The starting design was an 86-residue minibinder that sat with its second strand paired against a strand of its target, a fluoroacetyl-CoA-specific thioesterase-like domain-containing protein. All structures and changes in binding described here were computed, and none was measured.

Target sequence: MRGKIEVGRTYQSQTRVEEWMTAEKAGNRGVDVLSTPMLLQLVEEAAMQCVAPLLDDGEITLGTHVDLTHLAATPVGLIVRTEVEVLKVEGRRVEYAFTAFDEREKIAEGTHERYVATREKFRERLEEKLG

Starting binder sequence: GYEVILYVRTKKAADAIMDFMFEYQKEQGITPDYRAWTDAAAAKFSLDPDDDGLTKMIFEFDTEKQAEKFAKAVKAFAKKNGIKLQ

Computed backbone of the complex, before any changes:
Amino acid sequence: MRGKIEVGRTYQSQTRVEEWMTAEKAGNRGVDVLSTPMLLQLVEEAAMQCVAPLLDDGEITLGTHVDLTHLAATPVGLIVRTEVEVLKVEGRRVEYAFTAFDEREKIAEGTHERYVATREKFRERLEEKLG
Amino acid sequence: GYEVILYVRTKKAADAIMDFMFEYQKEQGITPDYRAWTDAAAAKFSLDPDDDGLTKMIFEFDTEKQAEKFAKAVKAFAKKNGIKLQ
């Protein structure tokens, strides 16, 4: 890595909820609000971006664990703010706390874990699995 | 895109600017691509007891006029509210 991932590092971003991000779009008819899978995608993107400036060009992070509570529904058109904080670093494993808010209230919280890998080693493991 | 970049050293300042951005978006109907990083570990070496670590805030707009308008508005907000920009 070109820089050290330190405990207490934070990242935040915002995303407007669009029609394609809804539970209805994910197959839950009549539920036209931000889906839990899309909320998780926002969390993973935030965790990835949090440490991206510290990675070497050939490095990636891979999600390995999520503990997510989806606390409130968010309609299409509202903005979701996602924040992550690095809680723990053990070698190449990085653990985060996260929260998300819409324009009215907290809508999610939990923890997430990612592993810092190299593209080359990841590709090799995939090739090995394919035989 | 056209970036407005701000640096602050307190969580209070970062939160205030983010709240300002949230209201600005509602008023103008324009949502910038917003990203921010804070490295709290850097504060351990600061002589300023109020230093929570340097926060880099990036607001990206589709046009230069949008970015310039936001930059003026947020700087005016910061001045009015005693928020120190780096």
């Amino acid at each position: 890595m070109r820089g050290k991932i330190e405990v207490g590092r934070t990242y935040q971003s915002q995303t407007r909820v669009e029609e394609w991000m809804t539970a209805e779009k994910a197959g839950n008819r009549g539920v036209d609000v931000l889906s839990t899978p899309m909320l998780l995608q926002l969390v993973e993107e935030a965790a990835m971006q949090c440490v991206a400036p510290l990675l070497d060009d050939g490095e990636i992070t891979l999600g390995t664990h999520v503990d997510l509570t989806h606390l409130a529904a968010t309609p299409v058109g509202l903005i979701v703010r996602t924040e992550v904080e690095v809680l723990k670093v053990e070698g190449r494993r990085v653990e985060y706390a996260f929260t998300a808010f819409d324009e009215r209230e907290k809508i999610a919280e939990g923890t997430h874990e990612r592993y810092v890998a190299t593209r080359e080693k990841f590709r090799e493991r995939l090739e090995e699995k394919l035989g | 895109g056209y970036e407005v970049i701000l640096y602050v050293r307190t969580k209070k300042a970062a939160d205030a600017i983010m709240d300002f951005m949230f209201e600005y978006q509602k008023e103008q109907g324009i949502t910038p691509d917003y990203r921010a990083w804070t490295d709290a570990a850097a504060a351990k070496f600061s002589l300023d007891p109020d230093d929570d670590g340097l926060t880099k805030m990036i607001f990206e707009f589709d046009t230069e006029k949008q970015a310039e308008k936001f930059a003026k508005a947020v700087k005016a907000f910061a001045k009015k509210n005693g928020i120190k920009l780096q």

Backbone hydrogen bonds joined binder Ala36 to target Gln12 and binder Thr38 to target Thr10. Along the same binder strand, Tyr34 lay against target Gln12, Ser13 and Gln14, Arg35 against target Tyr11, and Trp37 against target Tyr11, Cys50 and Pro53. The binder's first helix and the following loop covered target Gln12, Gln14, Arg16, Ile79 and Arg81, while its second helix reached target Glu6.

In trial 1, P32N lowered predicted affinity relative to the starting design. Binder Pro32, in the loop before the pairing strand, had made a backbone hydrogen bond to target Gln14, and the variant could not be placed reliably. Asparagine can offer the same backbone bond, so that contact alone did not explain the loss.

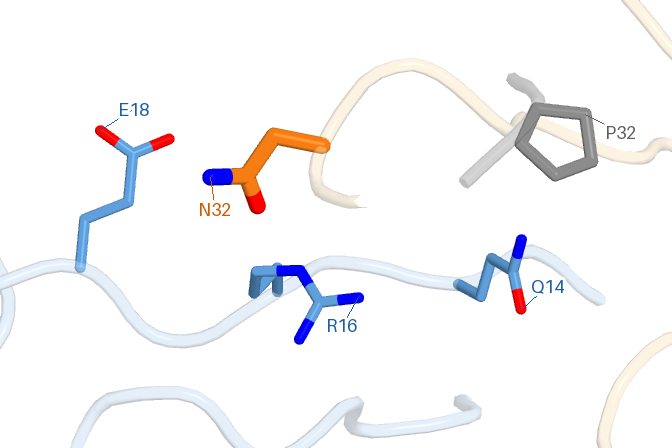
P32N laid onto the earlier pose near target Gln14, Arg16 and Glu18, with the old side chain gray, the new one orange and target residues blue. The close-ups each come from a single predicted structure, whose polar contacts are dashed; some don't hold up in repeat predictions, and the text doesn't count them.

Trial 2 made T31Y, and predicted affinity was about the same. The hydrogen bond from binder Thr31 to target Arg16 gave way to tyrosine packing against target Arg16 and Ile79. This loop position appeared to trade one interaction for another of similar value, and the mutation was not kept.

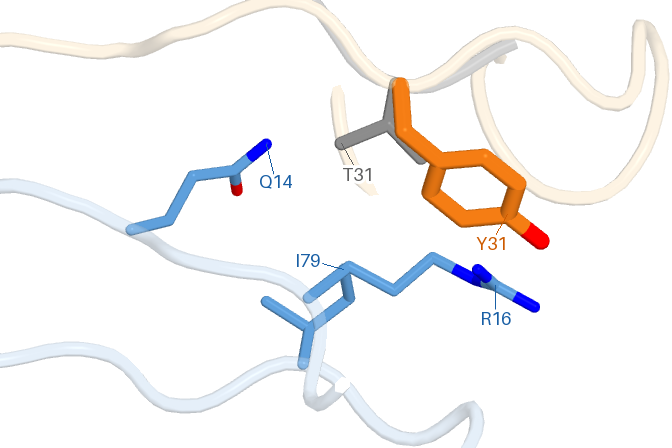
T31Y beside target Gln14, Arg16 and Ile79.

K26G, in trial 3, left predicted affinity essentially unchanged. Lys26, in the binder's first helix, had only grazed target Glu103, and glycine made no lasting contact. Binder Tyr34 also lost its packing against target Ser13, apparently at little cost.

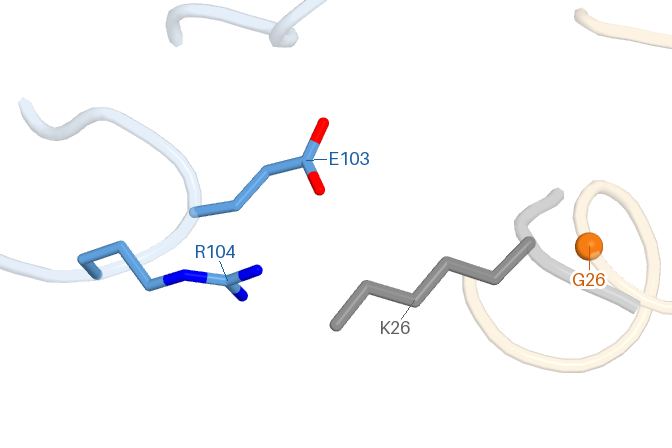
K26G with target Glu103 and Arg104.

Trial 4 combined Q25R+D39P and gave far lower predicted affinity. Binder Gln25 had hydrogen-bonded to target Gln14 from the first helix, while binder Asp39, at the end of the pairing strand, had lightly touched target Glu6 and Arg9. No dependable pose emerged. Arginine may have fitted poorly beside Gln14, or proline may have distorted the strand, but the effects could not be separated.

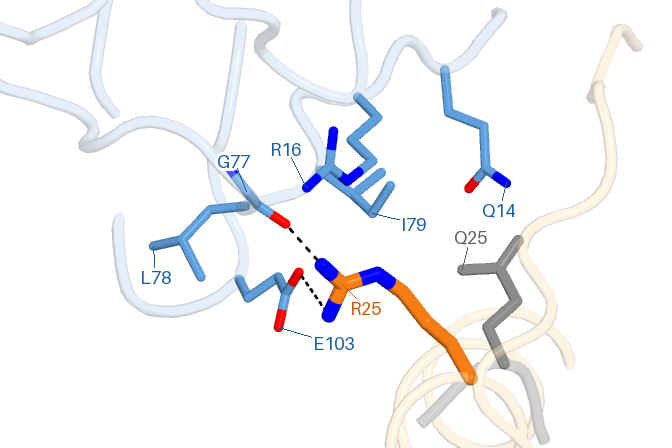
Q25R among target residues including Gln14, Arg16, Ile79 and Glu103.

With M18D in trial 5, predicted affinity was lower. Met18, in the binder's first helix, had rested against target Gln12 and Arg81, and the variant's placement was uncertain. Although aspartate could in principle pair with arginine, it was probably too short and too costly to strip of water to replace methionine's packing.

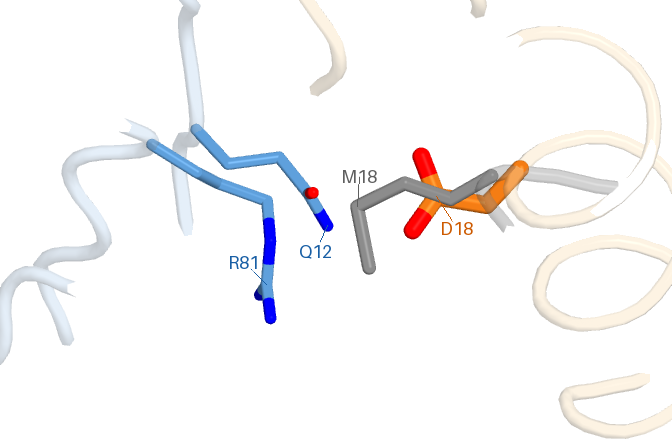
M18D next to target Gln12 and Arg81.

Trial 6 introduced R35W, for which predicted affinity was far lower. Binder Arg35 had packed against target Tyr11, but no convincing complex was obtained with tryptophan. The broad, rigid ring may have been hard to accommodate where the strands met. The starting design remained the running best.

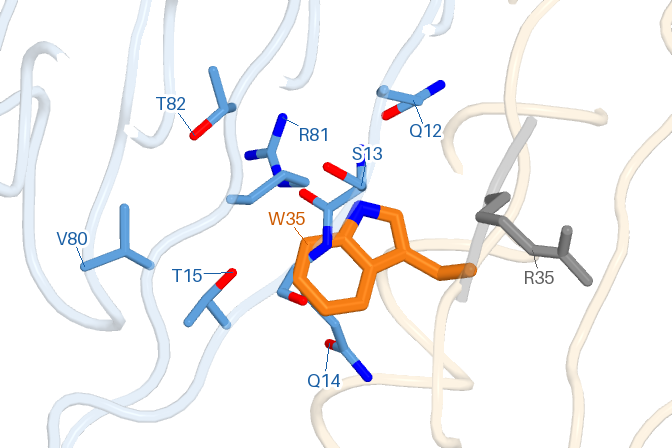
R35W overlaid on the earlier pose, with target residues including Gln12, Ser13, Gln14 and Arg81.

In trial 7, A40P gave far higher predicted affinity. Ala40, at the start of the binder's second helix, had scarcely reached target Gly8, whereas proline packed against both Gly8 and Arg9. Binder Tyr34 also gained a backbone-to-backbone hydrogen bond with target Gln14, extending the strand pairing. Proline often suits the first turn of a helix, and here it plausibly added surface while steadying the backbone. This variant became the running best.

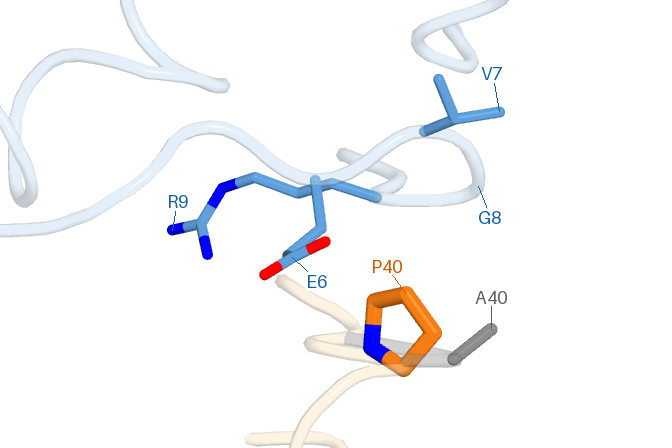
A40P alongside target Glu6, Val7, Gly8 and Arg9.

Trial 8 added M21L to that design, with no appreciable change in predicted affinity. Methionine and leucine both made only glancing contact with target Gln14 from the first helix. Binder Phe22 picked up packing against target Glu103 without evident benefit, and Met21 was retained.

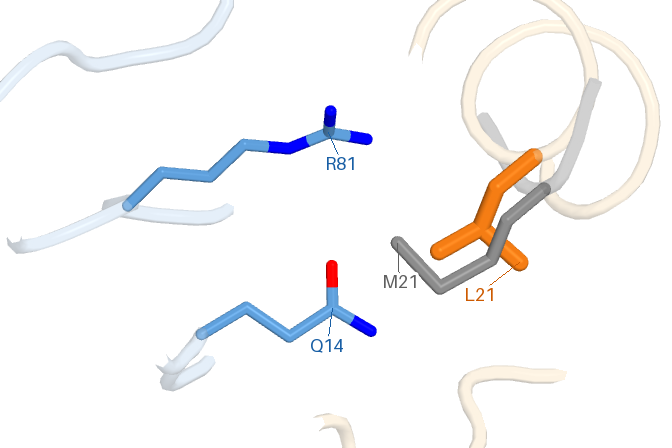
M21L near target Gln14 and Arg81.

Y34K+R35E, in trial 9, left predicted affinity far lower. Binder Tyr34 had packed against target Gln12 and Gln14 and paired with the Gln14 backbone, and binder Arg35 had leaned on target Tyr11. The variant had no well-defined position on the target. Removing an aromatic ring and reversing the neighbouring charge may have unsettled the pairing strand, though neither change was tested alone.

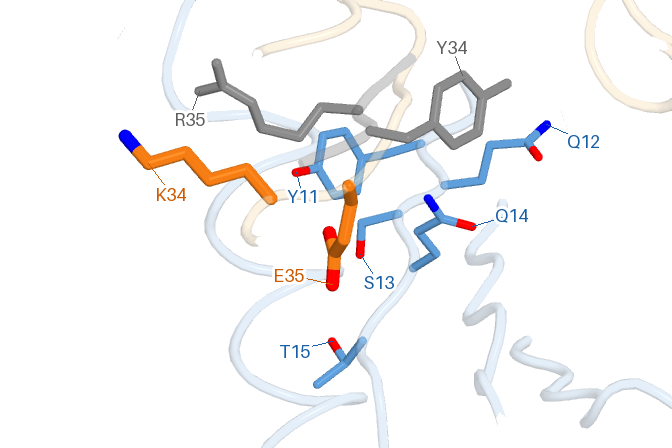
Y34K+R35E laid onto the earlier pose along target Tyr11 to Thr15.

Trial 10 tested M21I, and predicted affinity came out lower. The faint contact between binder residue 21 and target Gln14 disappeared, although binder Tyr34 gained a hydrogen bond to target Gln12. These small shifts did not readily explain the result. Since leucine had been tolerated, isoleucine's branching close to the backbone may have suited the helix less well.

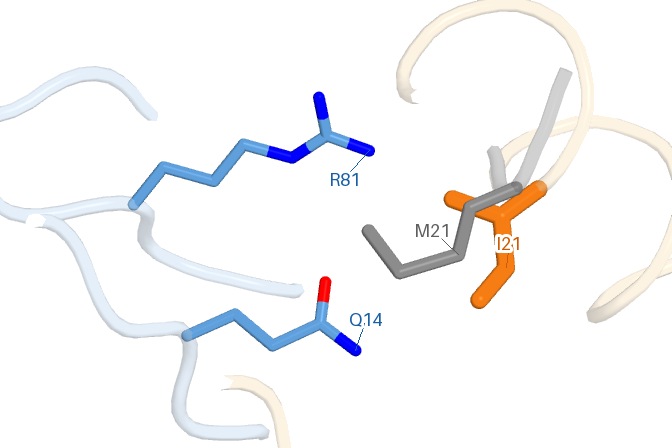
M21I with target Gln14 and Arg81.

In trial 11, Q25I lowered predicted affinity. Isoleucine could not reproduce the hydrogen bond from binder Gln25 to target Gln14 and found no stable contact of its own. Binder Met18 also came away from target Arg81, suggesting that the polar link helped hold the first helix against the target.

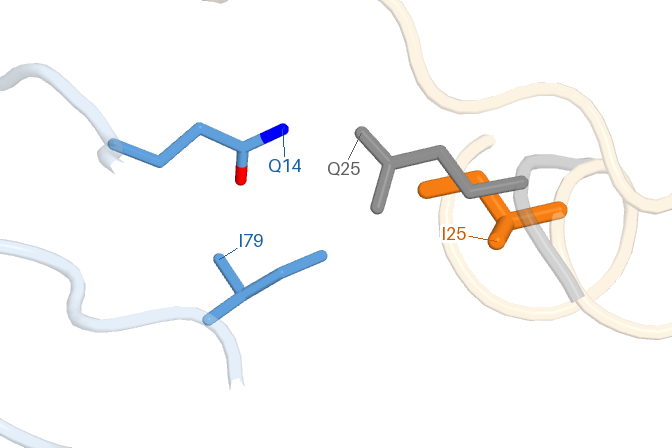
Q25I near target Gln14 and Ile79.

Trial 12 introduced M18Y, and predicted affinity was higher. Binder Tyr18 preserved methionine's packing against target Arg81 and added a hydrogen bond to target Gln14. Nearby, binder Phe22 gained packing against target Ile79 and Glu103, and binder Tyr34 a hydrogen bond to target Gln12. A ring tipped with a hydroxyl seemed well matched to this surface of long polar side chains. M18Y joined A40P in the running best.

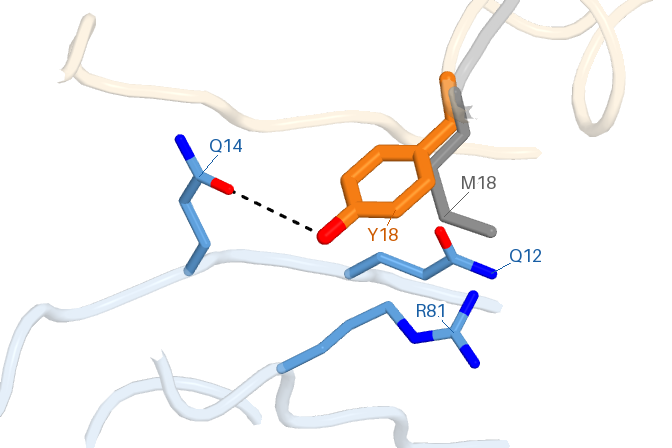
M18Y with target Gln12, Gln14 and Arg81.

For A36L+T38A, in trial 13, predicted affinity was far lower. Binder Ala36 and Thr38 had paired with the backbones of target Gln12 and Thr10, respectively, and Thr38 had made a further hydrogen bond to Thr10. The bound arrangement could no longer be predicted with confidence. Leucine may have crowded the paired strands, and alanine lacked threonine's hydroxyl and its preference for strands, but the share of each was unresolved.

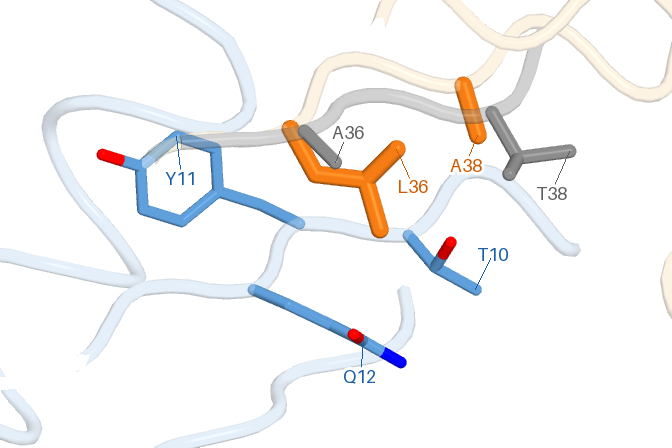
A36L+T38A superimposed on the earlier pose beside target Thr10, Tyr11 and Gln12.

Trial 14 made T31Y on the updated running best, and predicted affinity stayed about level. As before, packing against target Arg16 and Ile79 replaced the hydrogen bond to Arg16. A salt bridge also appeared between binder Lys26 and target Glu103, but it brought no clear net gain, and Thr31 stayed.

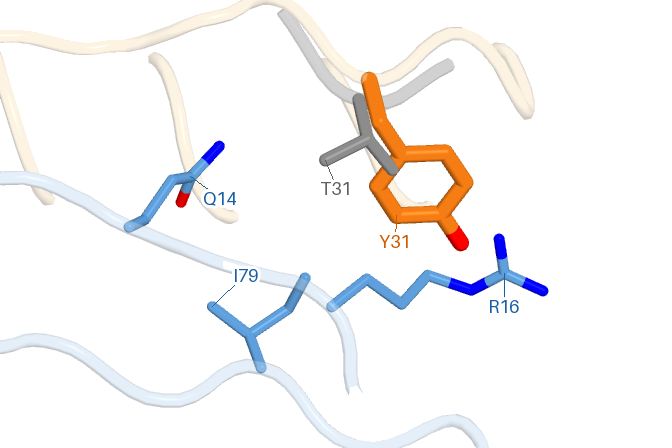
T31Y with target Gln14, Arg16 and Ile79.

In trial 15, P32I+R35Q gave higher predicted affinity. Binder Ile32 maintained the backbone hydrogen bond to target Gln14, so proline was not essential there. Binder Gln35 still packed against target Tyr11 and now hydrogen-bonded to it as well. That bond may have helped, as may isoleucine's preference for an extended backbone, which asparagine lacks, but neither mutation was isolated. Both were carried forward.

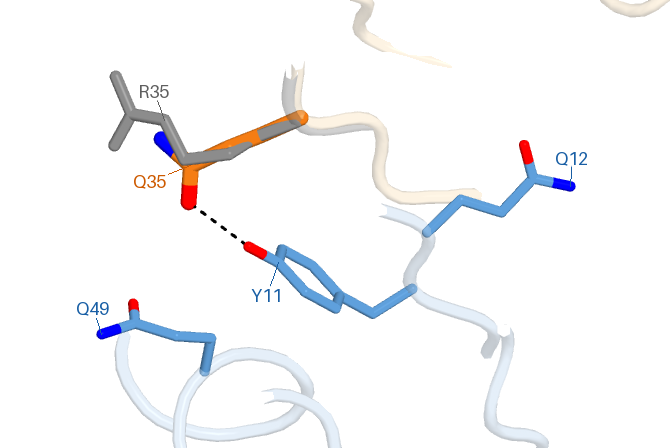
R35Q beside target Tyr11, Gln12 and Gln49.

Y18H, in trial 16, made predicted affinity far lower. Binder His18 still lay against target Arg81, but the hydrogen bond to target Gln14 was gone. Binder Tyr34 also lost its hydrogen bond to target Gln12 and its packing against target Ser13. Histidine, though aromatic and polar, was probably too short to span Arg81 and Gln14 as tyrosine had.

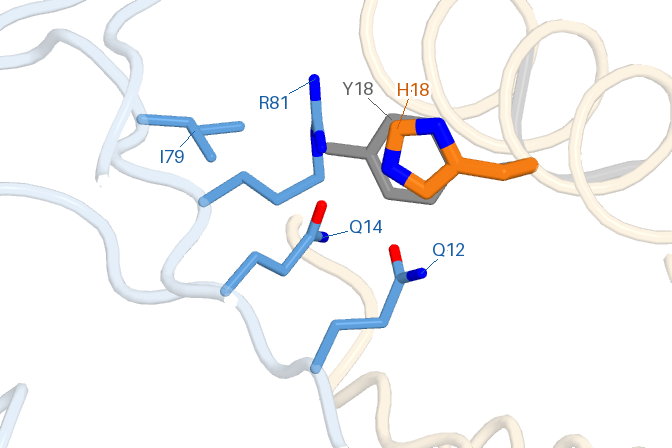
Y18H among target Gln12, Gln14, Ile79 and Arg81.

Trial 17 tested Y18F, which lowered predicted affinity. Without the hydroxyl, binder residue 18 lost its bond to target Gln14 and packed against target Gln12 in place of Arg81. Binder Phe22 exchanged target Ile79 and Glu103 for Arg81, and binder Met21 lost contact with target Gln14. The hydroxyl therefore seemed to help position both the ring and the surrounding helix, and Tyr18 was retained.

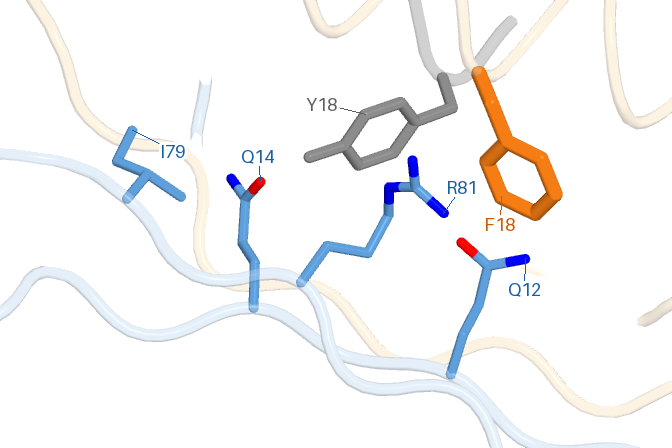
Y18F among target Gln12, Gln14, Ile79 and Arg81.

The best design overall was that of trial 15, carrying M18Y+P32I+R35Q+A40P. Its predicted affinity was far higher than that of the starting design, and its interface was modelled with confidence.

Final binder sequence: GYEVILYVRTKKAADAIYDFMFEYQKEQGITIDYQAWTDPAAAKFSLDPDDDGLTKMIFEFDTEKQAEKFAKAVKAFAKKNGIKLQ

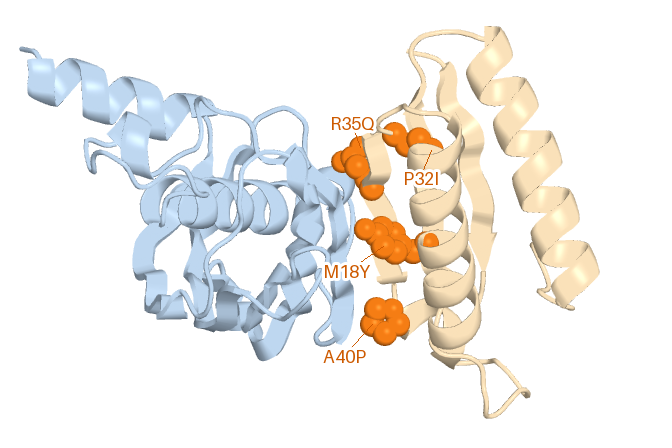
The whole final complex, with the target pale blue, the binder pale orange and side chains that differ from the start as orange spheres.

Taken together, the predictions favored a binder that paired a strand with target Thr10 to Gln14 and flanked it with side chains able both to pack and to hydrogen-bond. Binder Ala36 and Thr38 supplied the backbone pairing, Tyr34 covered target Gln12 to Gln14, and Gln35, tested only together with Ile32, engaged target Tyr11. Binder Trp37, which was never varied, lay against target Tyr11, Cys50 and Pro53 and bonded to the backbone of target Gln49 and Cys50. Beyond the strand, the clearest preferences were for proline at binder position 40, against target Gly8 and Arg9, and tyrosine at position 18, bridging target Arg81 and Gln14. Glutamine at binder position 25 and the backbone at position 32 gave target Gln14 further hydrogen-bond partners.

The binder tolerated glycine at position 26, tyrosine at 31 and leucine at 21, without predicted gain. The predictions disfavored aspartate at 18, as well as histidine or phenylalanine in place of tyrosine there, isoleucine at 21 or 25, and asparagine at 32. They weighed heavily against R35W and the combinations Q25R+D39P, Y34K+R35E and A36L+T38A, each of which brought extra bulk, altered charge or a proline into the pairing strand.